# Designing an antibody Fv against a SPOR domain

## The starting design and how it sits

The target is a SPOR domain-containing protein from Eubacteriales, and the sequence shown may be one domain of it. SPOR domains are best known for binding bacterial cell-wall glycan.

Target sequence: MNRYFELGVYEKEKSDGTGVLGRYSSFNEAKEAINSFNKEDNQIFIIDELEEQDDNSVRQLGEWLYR

Starting antibody, heavy and light variable domains: VH: EVQLVESGGGLVQPGGSLRLSCAASGFPFGEGRMSWVRQAPGKGLEWVASIIVQFDDTDYADSVKGRFTISADTSKNTAYLQMNSLRAEDTAVYYCARFRLTYRSFQLWGQGTLVTVSS VL: DIQMTQSPSSLSASVGDRVTITCRASQDISSNLAWYQQKPGKAPKLLIYSTSIRYSGVPSRFSGSGSGTDFTLTISSLQPEDFATYYCQQFYKGPPTFGQGTKVEIK

The predicted pose of the binder on its target:
């Protein structure tokens, strides 16, 4: 099983800035990576803790939002 | 193991009230977005309301604004939909669903609960 | 609000057929389109998100394509378990909205 952290961004009004920004091996790496992006007031950054299962499905273990 | 279970549906008169519950298990409830999506008999899907639980950030379809209130209780891993001033056009199966913000899609759905608004 | 229009409203097909369902948005939604399958009496299930990405556990016979306003769901070889109603969904701007559905029936 592979565990990883995925950094995404969400914009309530438009999805042009919505999507996956990167994947990281640790929570701290994902959180530090937020600093490398110019966050806009209308954006939410999301860190998803994900685990790939033996059948290739992905289980969400955690989700953290930063506004 | 991951599931959403709705409850609280039933028959109610126009102008009445009903509260729906959505019990969640197998995933981190308090840090996500929960939504209600309804389906009138023989019709398509209509989004009703969403809450970003962490921020208590709610959003509503125009058809239900002022009448419906979405909320969440993280100690019970449960989302709620309080429905007031019900109308015949609110008759539907109500699904709760977990919305993934990054992918803008409804990835996990409950089985639905039927609300019938009739005299 | 962004309107989603599916075509056709219904179709009949045989097992093994290639089935194509289209979805048109009333304005540009980039690639922000998902597809759902719903069987009678059941909740919808996510098939495809972001236009073309199969959700985990979805058979490879399902594929999606398109961008902007015109989108397609294709089932390359229809199976008995694929007889269902299919919905497209956008959430680019405004409230999330769904197409009216396409019912796929056995011929």
């Amino acid at each position: 099983m592979n565990r990883y952290f995925e950094l995404g961004v969400y914009e309530k009004e438009k999805s042009d800035g919505t999507g996956v920004l990167g994947r990281y091996s640790s929570f701290n790496e994902a959180k530090e990576a937020i600093n490398s992006f110019n966050k806009e007031d209308n954006q939410i950054f999301i860190i998803d803790e994900l685990e790939e299962q033996d059948d290739n499905s992905v289980r969400q273990l955690g989700e953290w939002l930063y506004r | 193991e991951v599931q959403l279970v709705e409850s609280g549906g039933g028959l109610v008169q126009p102008g009445g009230s009903l509260r729906l519950s959505c019990a969640a298990s197998g995933f981190p409830f308090g840090e996500g977005r929960m939504s209600w999506v309804r389906q009138a008999p023989g019709k398509g899907l209509e989004w009703v309301a969403s809450i970003i639980v962490q921020f208590d950030d709610t959003d509503y379809a125009d058809s239900v604004k002022g009448r419906f209130t979405i909320s969440a209780d993280t100690s019970k891993n449960t989302a709620y939909l309080q429905m007031n001033s019900l109308r015949a056009e609110d008759t539907a199966v109500y699904y709760c669903a977990r919305f993934r913000l990054t992918y803008r899609s409804f990835q996990l759905w409950g089985q639905g609960t039927l609300v019938t608004v009739s005299s | 609000d962004i309107q989603m229009t599916q075509s056709p409203s219904s179709l009949s097909a045989s097992v093994g057929d290639r089935v194509t369902i289209t979805c048109r948005a009333s304005q540009d939604i980039s690639s922000n389109l998902a597809w759902y399958q719903q069987k009678p009496g059941k909740a919808p299930k996510l098939l495809i998100y972001s236009t073309s990405i199969r959700y985990s556990g979805v058979p490879s016979r399902f594929s999606g394509s398109g961008s902007g306003t015109d989108f397609t769901l294709t089932i390359s070889s229809l199976q008995p378990e694929d007889f269902a109603t299919y919905y497209c969904q956008q959430f680019y701007k405004g409230p999330p909205t769904f197409g009216q559905g396409t019912k796929v029936e056995i011929k």

Every structure and every effect on binding described here was computed by a structure prediction model; none was measured. Residue numbers simply count along each chain, so they will not match the usual antibody schemes.

The antibody sits across the target's strands and the loop spanning target residues 12 to 20. The heavy chain's third loop, CDR-H3, supplies much of the contact. Heavy Arg98 reaches target Gln60 and Glu63, heavy Arg100 pairs with target Asp48, and heavy Leu101 rests against target Tyr10, Ile46 and Leu65. In CDR-H2, heavy Phe55 lies on target Ile44, Leu65 and Arg67. The light chain holds the loop side, with light Asn32 and Tyr92 at target Ser15 and Asp16.

Each design below is compared with the reference, meaning the best design so far. A design becomes the new reference only if it comes out ahead.

## Heavy Y103W

This replacement in CDR-H3 leaves predicted affinity about level, and the reference stays. Heavy Tyr103 hydrogen-bonds to target Glu6 and touches target Val20. Heavy Trp103 turns instead to target Leu50 and Val58. A plausible reading is that the new hydrophobic contact roughly offsets the lost hydrogen bond.

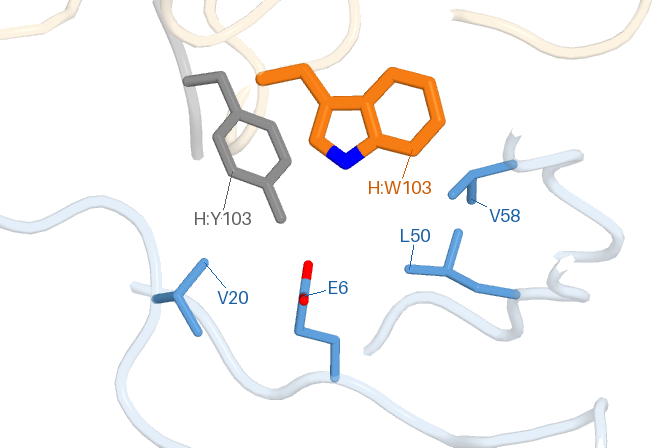
Heavy Y103W with target Glu6, Val20, Leu50 and Val58; the old side chain is gray, the new one orange and the target residues blue. The close-ups each come from a single predicted structure, whose polar contacts are dashed; the text counts only contacts that most of the models share.

## Heavy E31N

With this CDR-H1 replacement, the design is a better predicted binder and becomes the reference. Heavy Glu31 lies against target Glu63 and Trp64; heavy Asn31 keeps only the contact with Glu63. The likely gain is in charge, since a neutral side chain no longer sets one acid beside another.

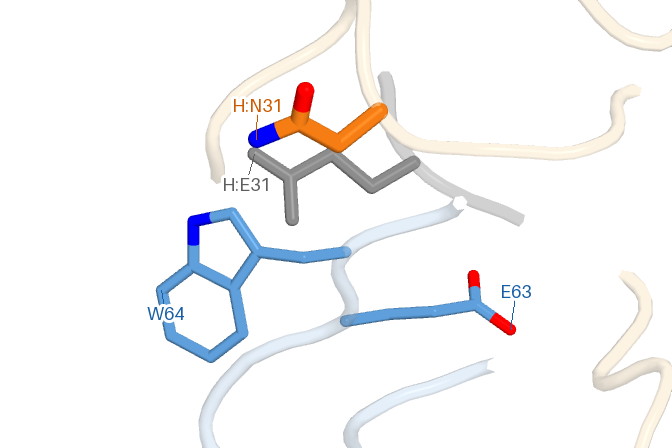
Heavy E31N with target Glu63 and Trp64.

## Light S31N, light Y55Q and light G94W

Together, these three light-chain replacements are predicted to bind more tightly, and the design is carried forward as the reference. Positions 31 (CDR-L1) and 55 (CDR-L2) have no steady target contact before or after. In CDR-L3, light Gly94 only grazes target Glu13, whereas light Trp94 lies against target Lys12 and hydrogen-bonds to its backbone. The large aromatic surface probably helps, but no design tests it alone. Heavy Arg33 also gains a salt bridge with target Glu63.

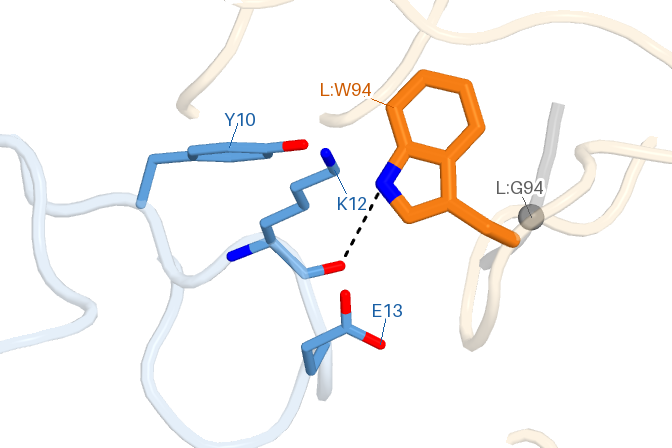
Light G94W with target Tyr10, Lys12 and Glu13.

## Heavy T102V

Here the design comes out behind in the prediction, so the reference is kept. Heavy Thr102, in CDR-H3, sits against target Gly19 and Val20. Heavy Val102 keeps Gly19 but swaps Val20 for target Gly8 and Ile46, while heavy Asp57 loses its salt bridge with target Lys12. Valine is close to threonine in size but lacks its hydroxyl, so the loss of polarity may be what hurts.

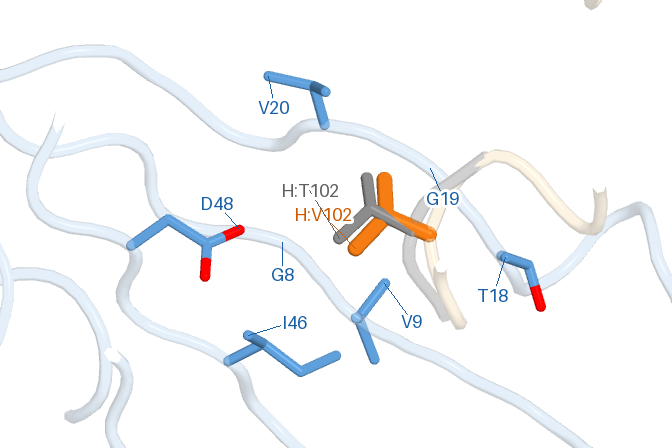
Heavy T102V with target Gly8, Val9, Thr18, Gly19, Val20, Ile46 and Asp48.

## Heavy D59F

Predicted affinity falls sharply with this CDR-H2 replacement, and the reference stands. Heavy Asp59 forms a salt bridge with target Lys12. Heavy Phe59 still touches that lysine but cannot pair with its charge, which is the likeliest reason for so large a drop.

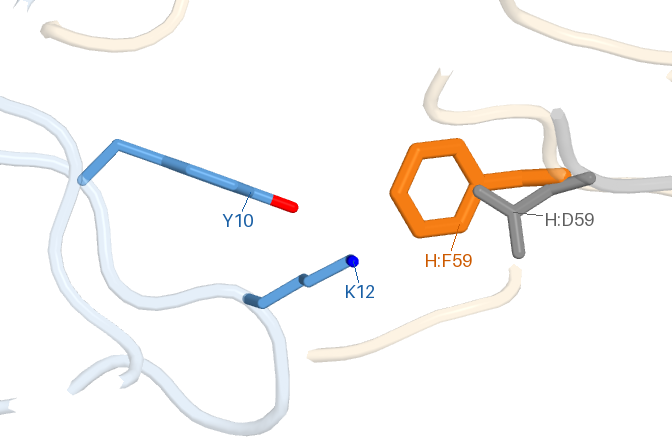
Heavy D59F with target Tyr10 and Lys12.

## Heavy R104P

This design is a poorer predicted binder and is set aside. Heavy Arg104, in CDR-H3, contacts target Tyr10, Ser15 and Thr18, with hydrogen bonds to Thr18 and to the backbone of target Glu11. Heavy Pro104 retains only the contact with Thr18. Proline's short, nonpolar side chain cannot replace those hydrogen bonds, which probably outweighs some new contacts between CDR-H1 and target Glu63.

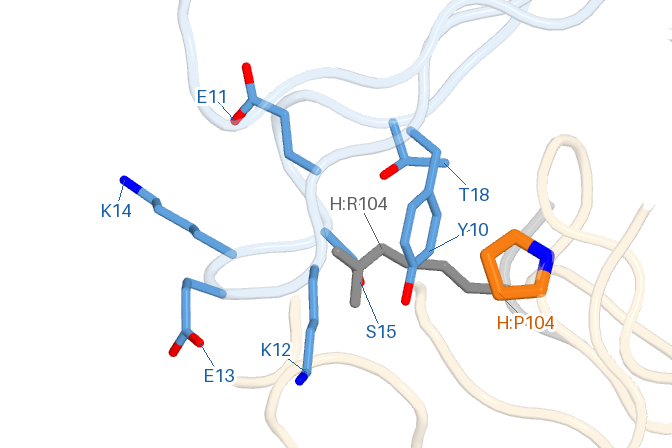
Heavy R104P with target Tyr10, Glu11, Lys12, Glu13, Lys14, Ser15 and Thr18.

## Heavy P28I

The replacement is expected to hurt, and the reference does not change. Heavy Pro28, in CDR-H1, lies along target Gln60, Leu61, Gly62 and Glu63, while heavy Ile28 makes only marginal contact there. Nearby, heavy Arg33 loses its salt bridge with target Glu63. The poorer fit of isoleucine's branched side chain may explain the result.

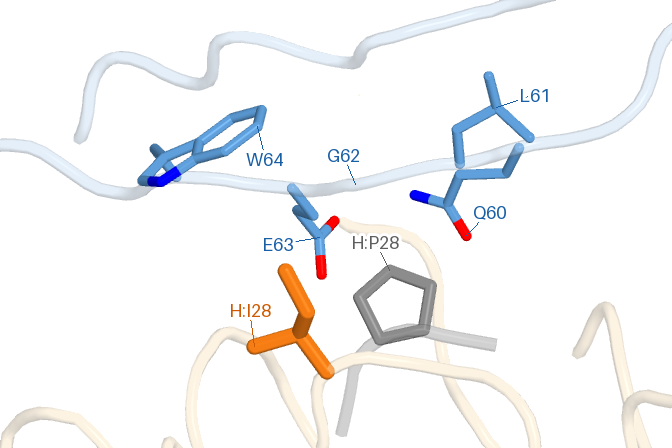
Heavy P28I with target Gln60, Leu61, Gly62, Glu63 and Trp64.

## Heavy F99V

The design is predicted to bind more weakly than the reference, which remains in place. Heavy Phe99, in CDR-H3, makes only slight contact with target Tyr10, and heavy Val99 makes none that is steady. So small a change at the interface does not really explain the loss.

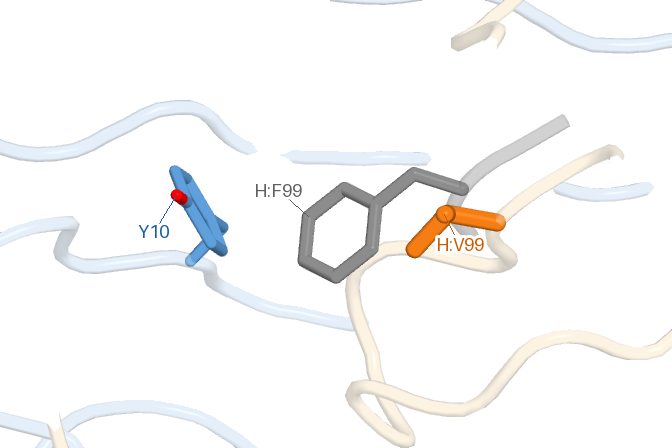
Heavy F99V with target Tyr10.

## Heavy F99Y, heavy Y103W and light S56T

As a set, these replacements make a much poorer predicted binder, and the reference holds. Heavy Tyr99 loses the slight contact with target Tyr10, and heavy Trp103 again trades target Glu6 and Val20 for Leu50 and Val58. In CDR-L2, light Ser56 hydrogen-bonds to the backbone of target Asn56, Ser57 and Val58; light Thr56 keeps only a contact with Ser57. Those lost hydrogen bonds may contribute, but the shares cannot be separated.

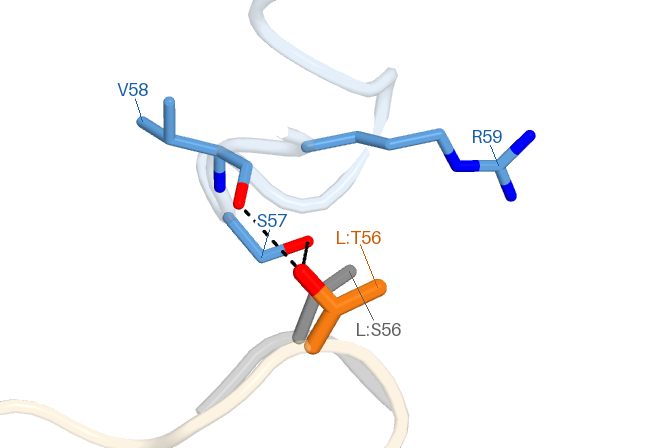
Light S56T with target Ser57, Val58 and Arg59, the old binder laid onto the new pose.

## Heavy F27R, heavy P28Y and heavy R104N

This combination comes out behind, leaving the reference as it was. In CDR-H1, heavy Arg27 has no steady target contact, and heavy Tyr28 only skims the surface that heavy Pro28 covers. In CDR-H3, heavy Asn104 loses the hydrogen bonds of heavy Arg104 to target Thr18 and the Glu11 backbone. Asparagine's shorter reach fits that loss, although the blame cannot be assigned to one replacement.

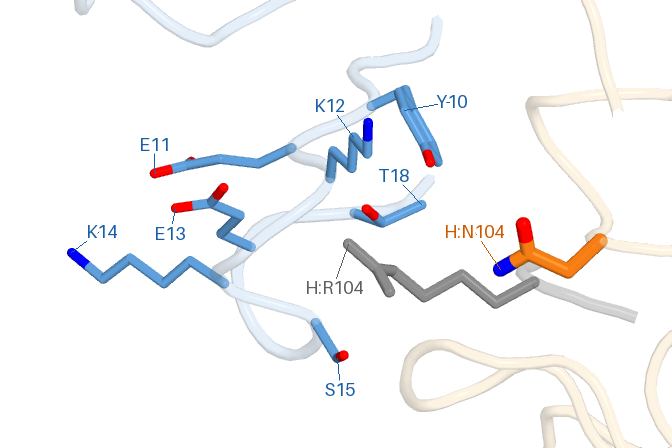
Heavy R104N with target Tyr10, Glu11, Lys12, Glu13, Lys14, Ser15 and Thr18.

## Heavy F55Y, heavy Y103G and light Y92D

The predicted affinity of this triple replacement is practically unchanged, so the reference is retained. Heavy Tyr55 keeps the contacts of heavy Phe55 with target Ile44, Leu65 and Arg67 and adds hydrogen bonds to the backbone of the last two. Heavy Gly103 makes no steady contact, and light Asp92 largely gives up target Ser15. The antibody also settles somewhat differently, so gains and losses may be cancelling.

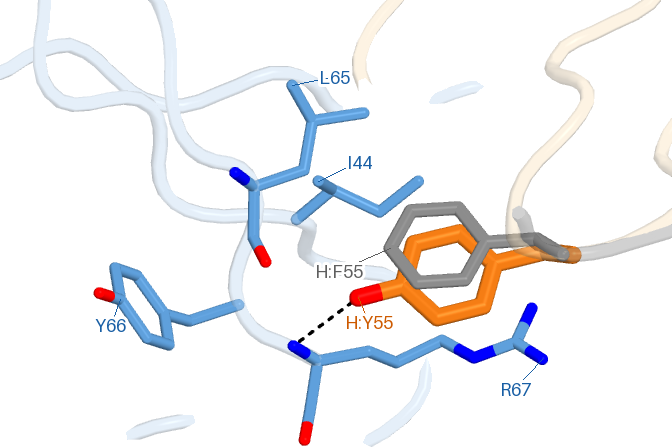
Heavy F55Y with target Ile44, Leu65, Tyr66 and Arg67.

## Heavy F55D, heavy F99D and heavy T102M

Predicted affinity drops steeply for this combination, and the reference is unchanged. Heavy Asp55 gains a salt bridge with target Arg67 but leaves the hydrophobic Ile44 and Leu65. Heavy Asp99 has no steady contact. Heavy Met102 keeps target Gly19 and Val20 and adds Gly8 and Ile46, so more contact at that position does not rescue the design. Putting a charge where an aromatic ring covers hydrophobic residues may be part of the cost.

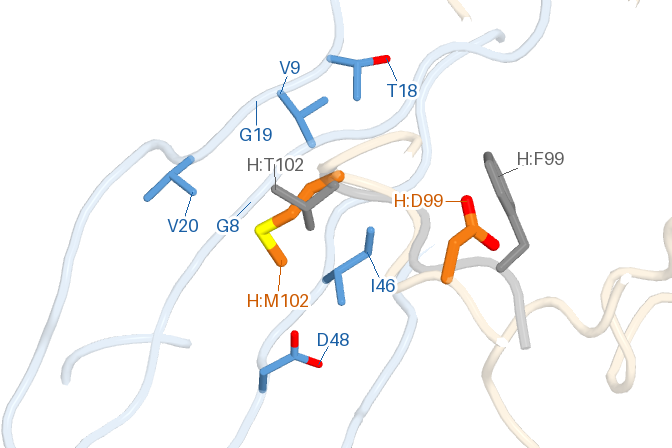
Heavy T102M and heavy F99D with target Gly8, Val9, Thr18, Gly19, Val20, Ile46 and Asp48.

## Light K93D

This CDR-L3 replacement is expected to help, and its design becomes the reference. Light Lys93 makes only slight contact with target Glu13. Light Asp93 forms a salt bridge with target Lys14, though it also lies near the like-charged Glu13. The new pairing of opposite charges seems to outweigh that repulsion. Heavy Arg33, meanwhile, exchanges its salt bridge with target Glu63 for a hydrogen bond to target Tyr10.

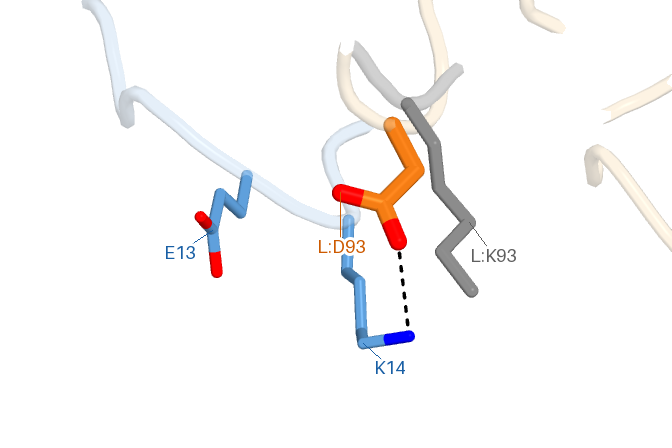
Light K93D with target Glu13 and Lys14.

## Heavy Q107I

The design ranks level with the reference, which stays. Position 107, at the far end of CDR-H3, has no steady target contact with either glutamine or isoleucine. A near-neutral result fits a side chain that does not take part in the interface.

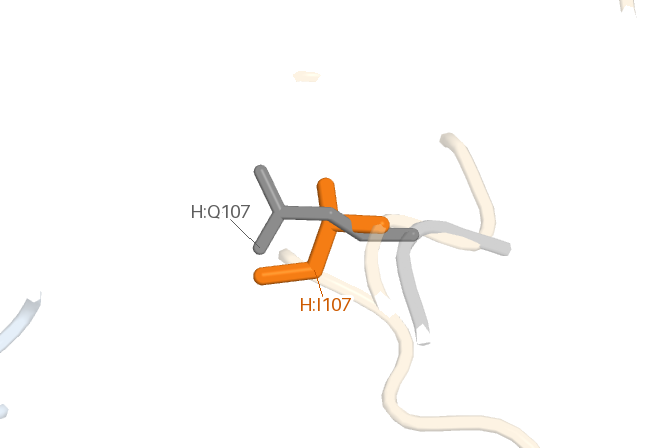
Heavy Q107I, with no target residue close enough to be drawn.

## Heavy R33A, heavy Q54K and heavy T102L

Together these make a poorer predicted binder, so the reference is kept. Heavy Ala33 loses the hydrogen bond from heavy Arg33 to target Tyr10. Heavy Lys54 preserves the hydrogen bond to the backbone of target Leu65. Heavy Leu102 gives up target Val20 for Gly8, along with a backbone hydrogen bond to Gly19. Either lost hydrogen bond could matter, and this design cannot say which.

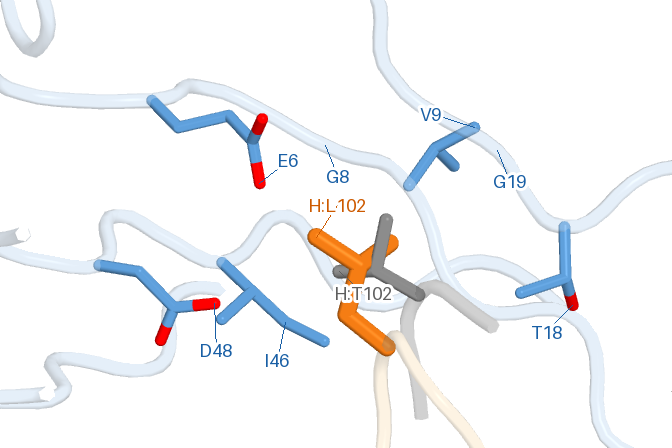
Heavy T102L with target Glu6, Gly8, Val9, Thr18, Gly19, Ile46 and Asp48.

## Heavy T102L

On its own, this replacement is still predicted to bind more weakly, and the reference remains. Heavy Leu102 again loses target Val20 and the backbone hydrogen bond to target Gly19. Extra contacts from light Tyr92 to target Asp16 do not make up for it. As with valine, a purely hydrophobic side chain appears to suit this spot less well than threonine.

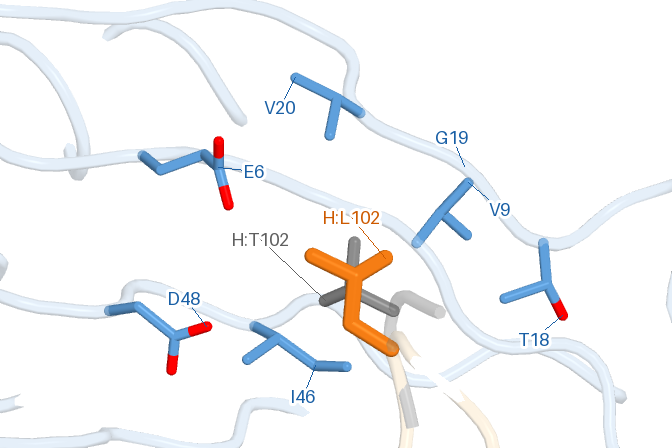
Heavy T102L with target Glu6, Val9, Thr18, Gly19, Val20, Ile46 and Asp48.

## Light S56G

For this CDR-L2 replacement the prediction is much poorer, and the reference stands. Light Ser56 has only slight contact with target Asn56, Ser57 and Val58 here, while light Gly56 even gains a backbone hydrogen bond to Val58. Elsewhere, heavy Thr102 leaves target Gly19 and Val20. The local contacts do not account for so large a fall.

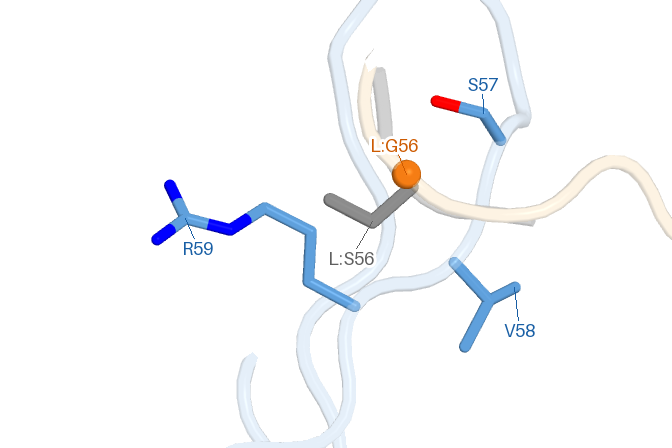
Light S56G with target Ser57, Val58 and Arg59, the old binder laid onto the new pose.

## Heavy R100N, heavy T102L and light F91Y

This set also lowers predicted affinity, and the reference is not replaced. Heavy Asn100 loses the salt bridge between heavy Arg100 and target Asp48, as expected of a neutral side chain. Light Tyr91 gains hydrogen bonds to target Tyr10 and the Lys12 backbone, yet the set still falls short. Heavy T102L is unfavorable alone, so the effects of the other two remain unknown.

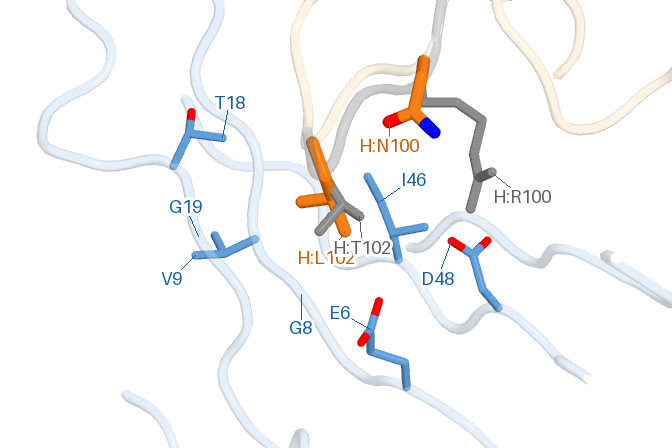
Heavy T102L and heavy R100N with target Glu6, Gly8, Val9, Thr18, Gly19, Ile46 and Asp48.

## The final design

The best design is therefore the one reached with light K93D. It carries heavy E31N and light S31N, Y55Q, K93D and G94W, and is a far better predicted binder than the start, with moderate confidence in its modelled interface.

Final antibody, heavy and light variable domains: VH: EVQLVESGGGLVQPGGSLRLSCAASGFPFGNGRMSWVRQAPGKGLEWVASIIVQFDDTDYADSVKGRFTISADTSKNTAYLQMNSLRAEDTAVYYCARFRLTYRSFQLWGQGTLVTVSS VL: DIQMTQSPSSLSASVGDRVTITCRASQDISNNLAWYQQKPGKAPKLLIYSTSIRQSGVPSRFSGSGSGTDFTLTISSLQPEDFATYYCQQFYDWPPTFGQGTKVEIK

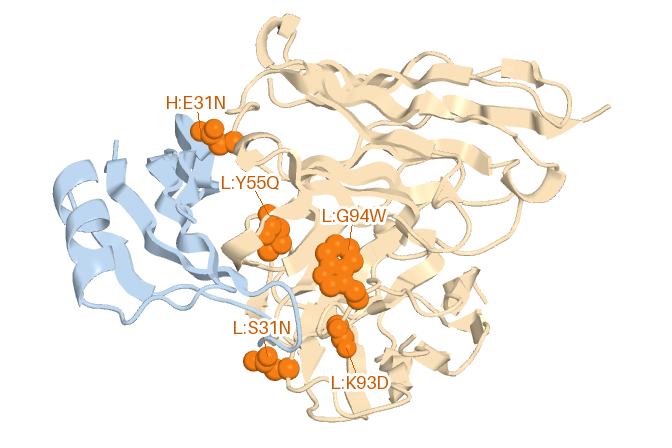
The whole final complex, with the target pale blue, the binder pale orange and the side chains that differ from the start as orange spheres.

## What this target wants from a binder

The predictions favor matching charge around the target's 12 to 20 loop. An acid at heavy 59 pairs with target Lys12, and one at light 93 pairs with Lys14. Light Trp94 adds aromatic cover over Lys12, though its benefit was seen only alongside two other replacements. Near target Glu63, a neutral heavy Asn31 is preferred to an acid.

In CDR-H3, the predictions favor keeping threonine at heavy 102, since valine and leucine each do worse alone and methionine appears only in a poor combination. They also favor a long, hydrogen-bonding arginine at heavy 104; proline loses ground alone, and asparagine does so in company. Heavy Arg100 matches target Asp48 in charge, but its worth was never isolated.

Heavy Pro28 is best left alone, as is heavy Phe99, even though its contacts do not show why. An aromatic residue at heavy 55 suits target Ile44 and Leu65; aspartate there appears only in a much poorer combination. Light Ser56 also merits caution: glycine is costly, and threonine occurs only in a set that fares badly. Heavy 103 and 107 look more forgiving, with tryptophan at 103 and isoleucine at 107 each near neutral alone, which makes them less promising places to seek large gains.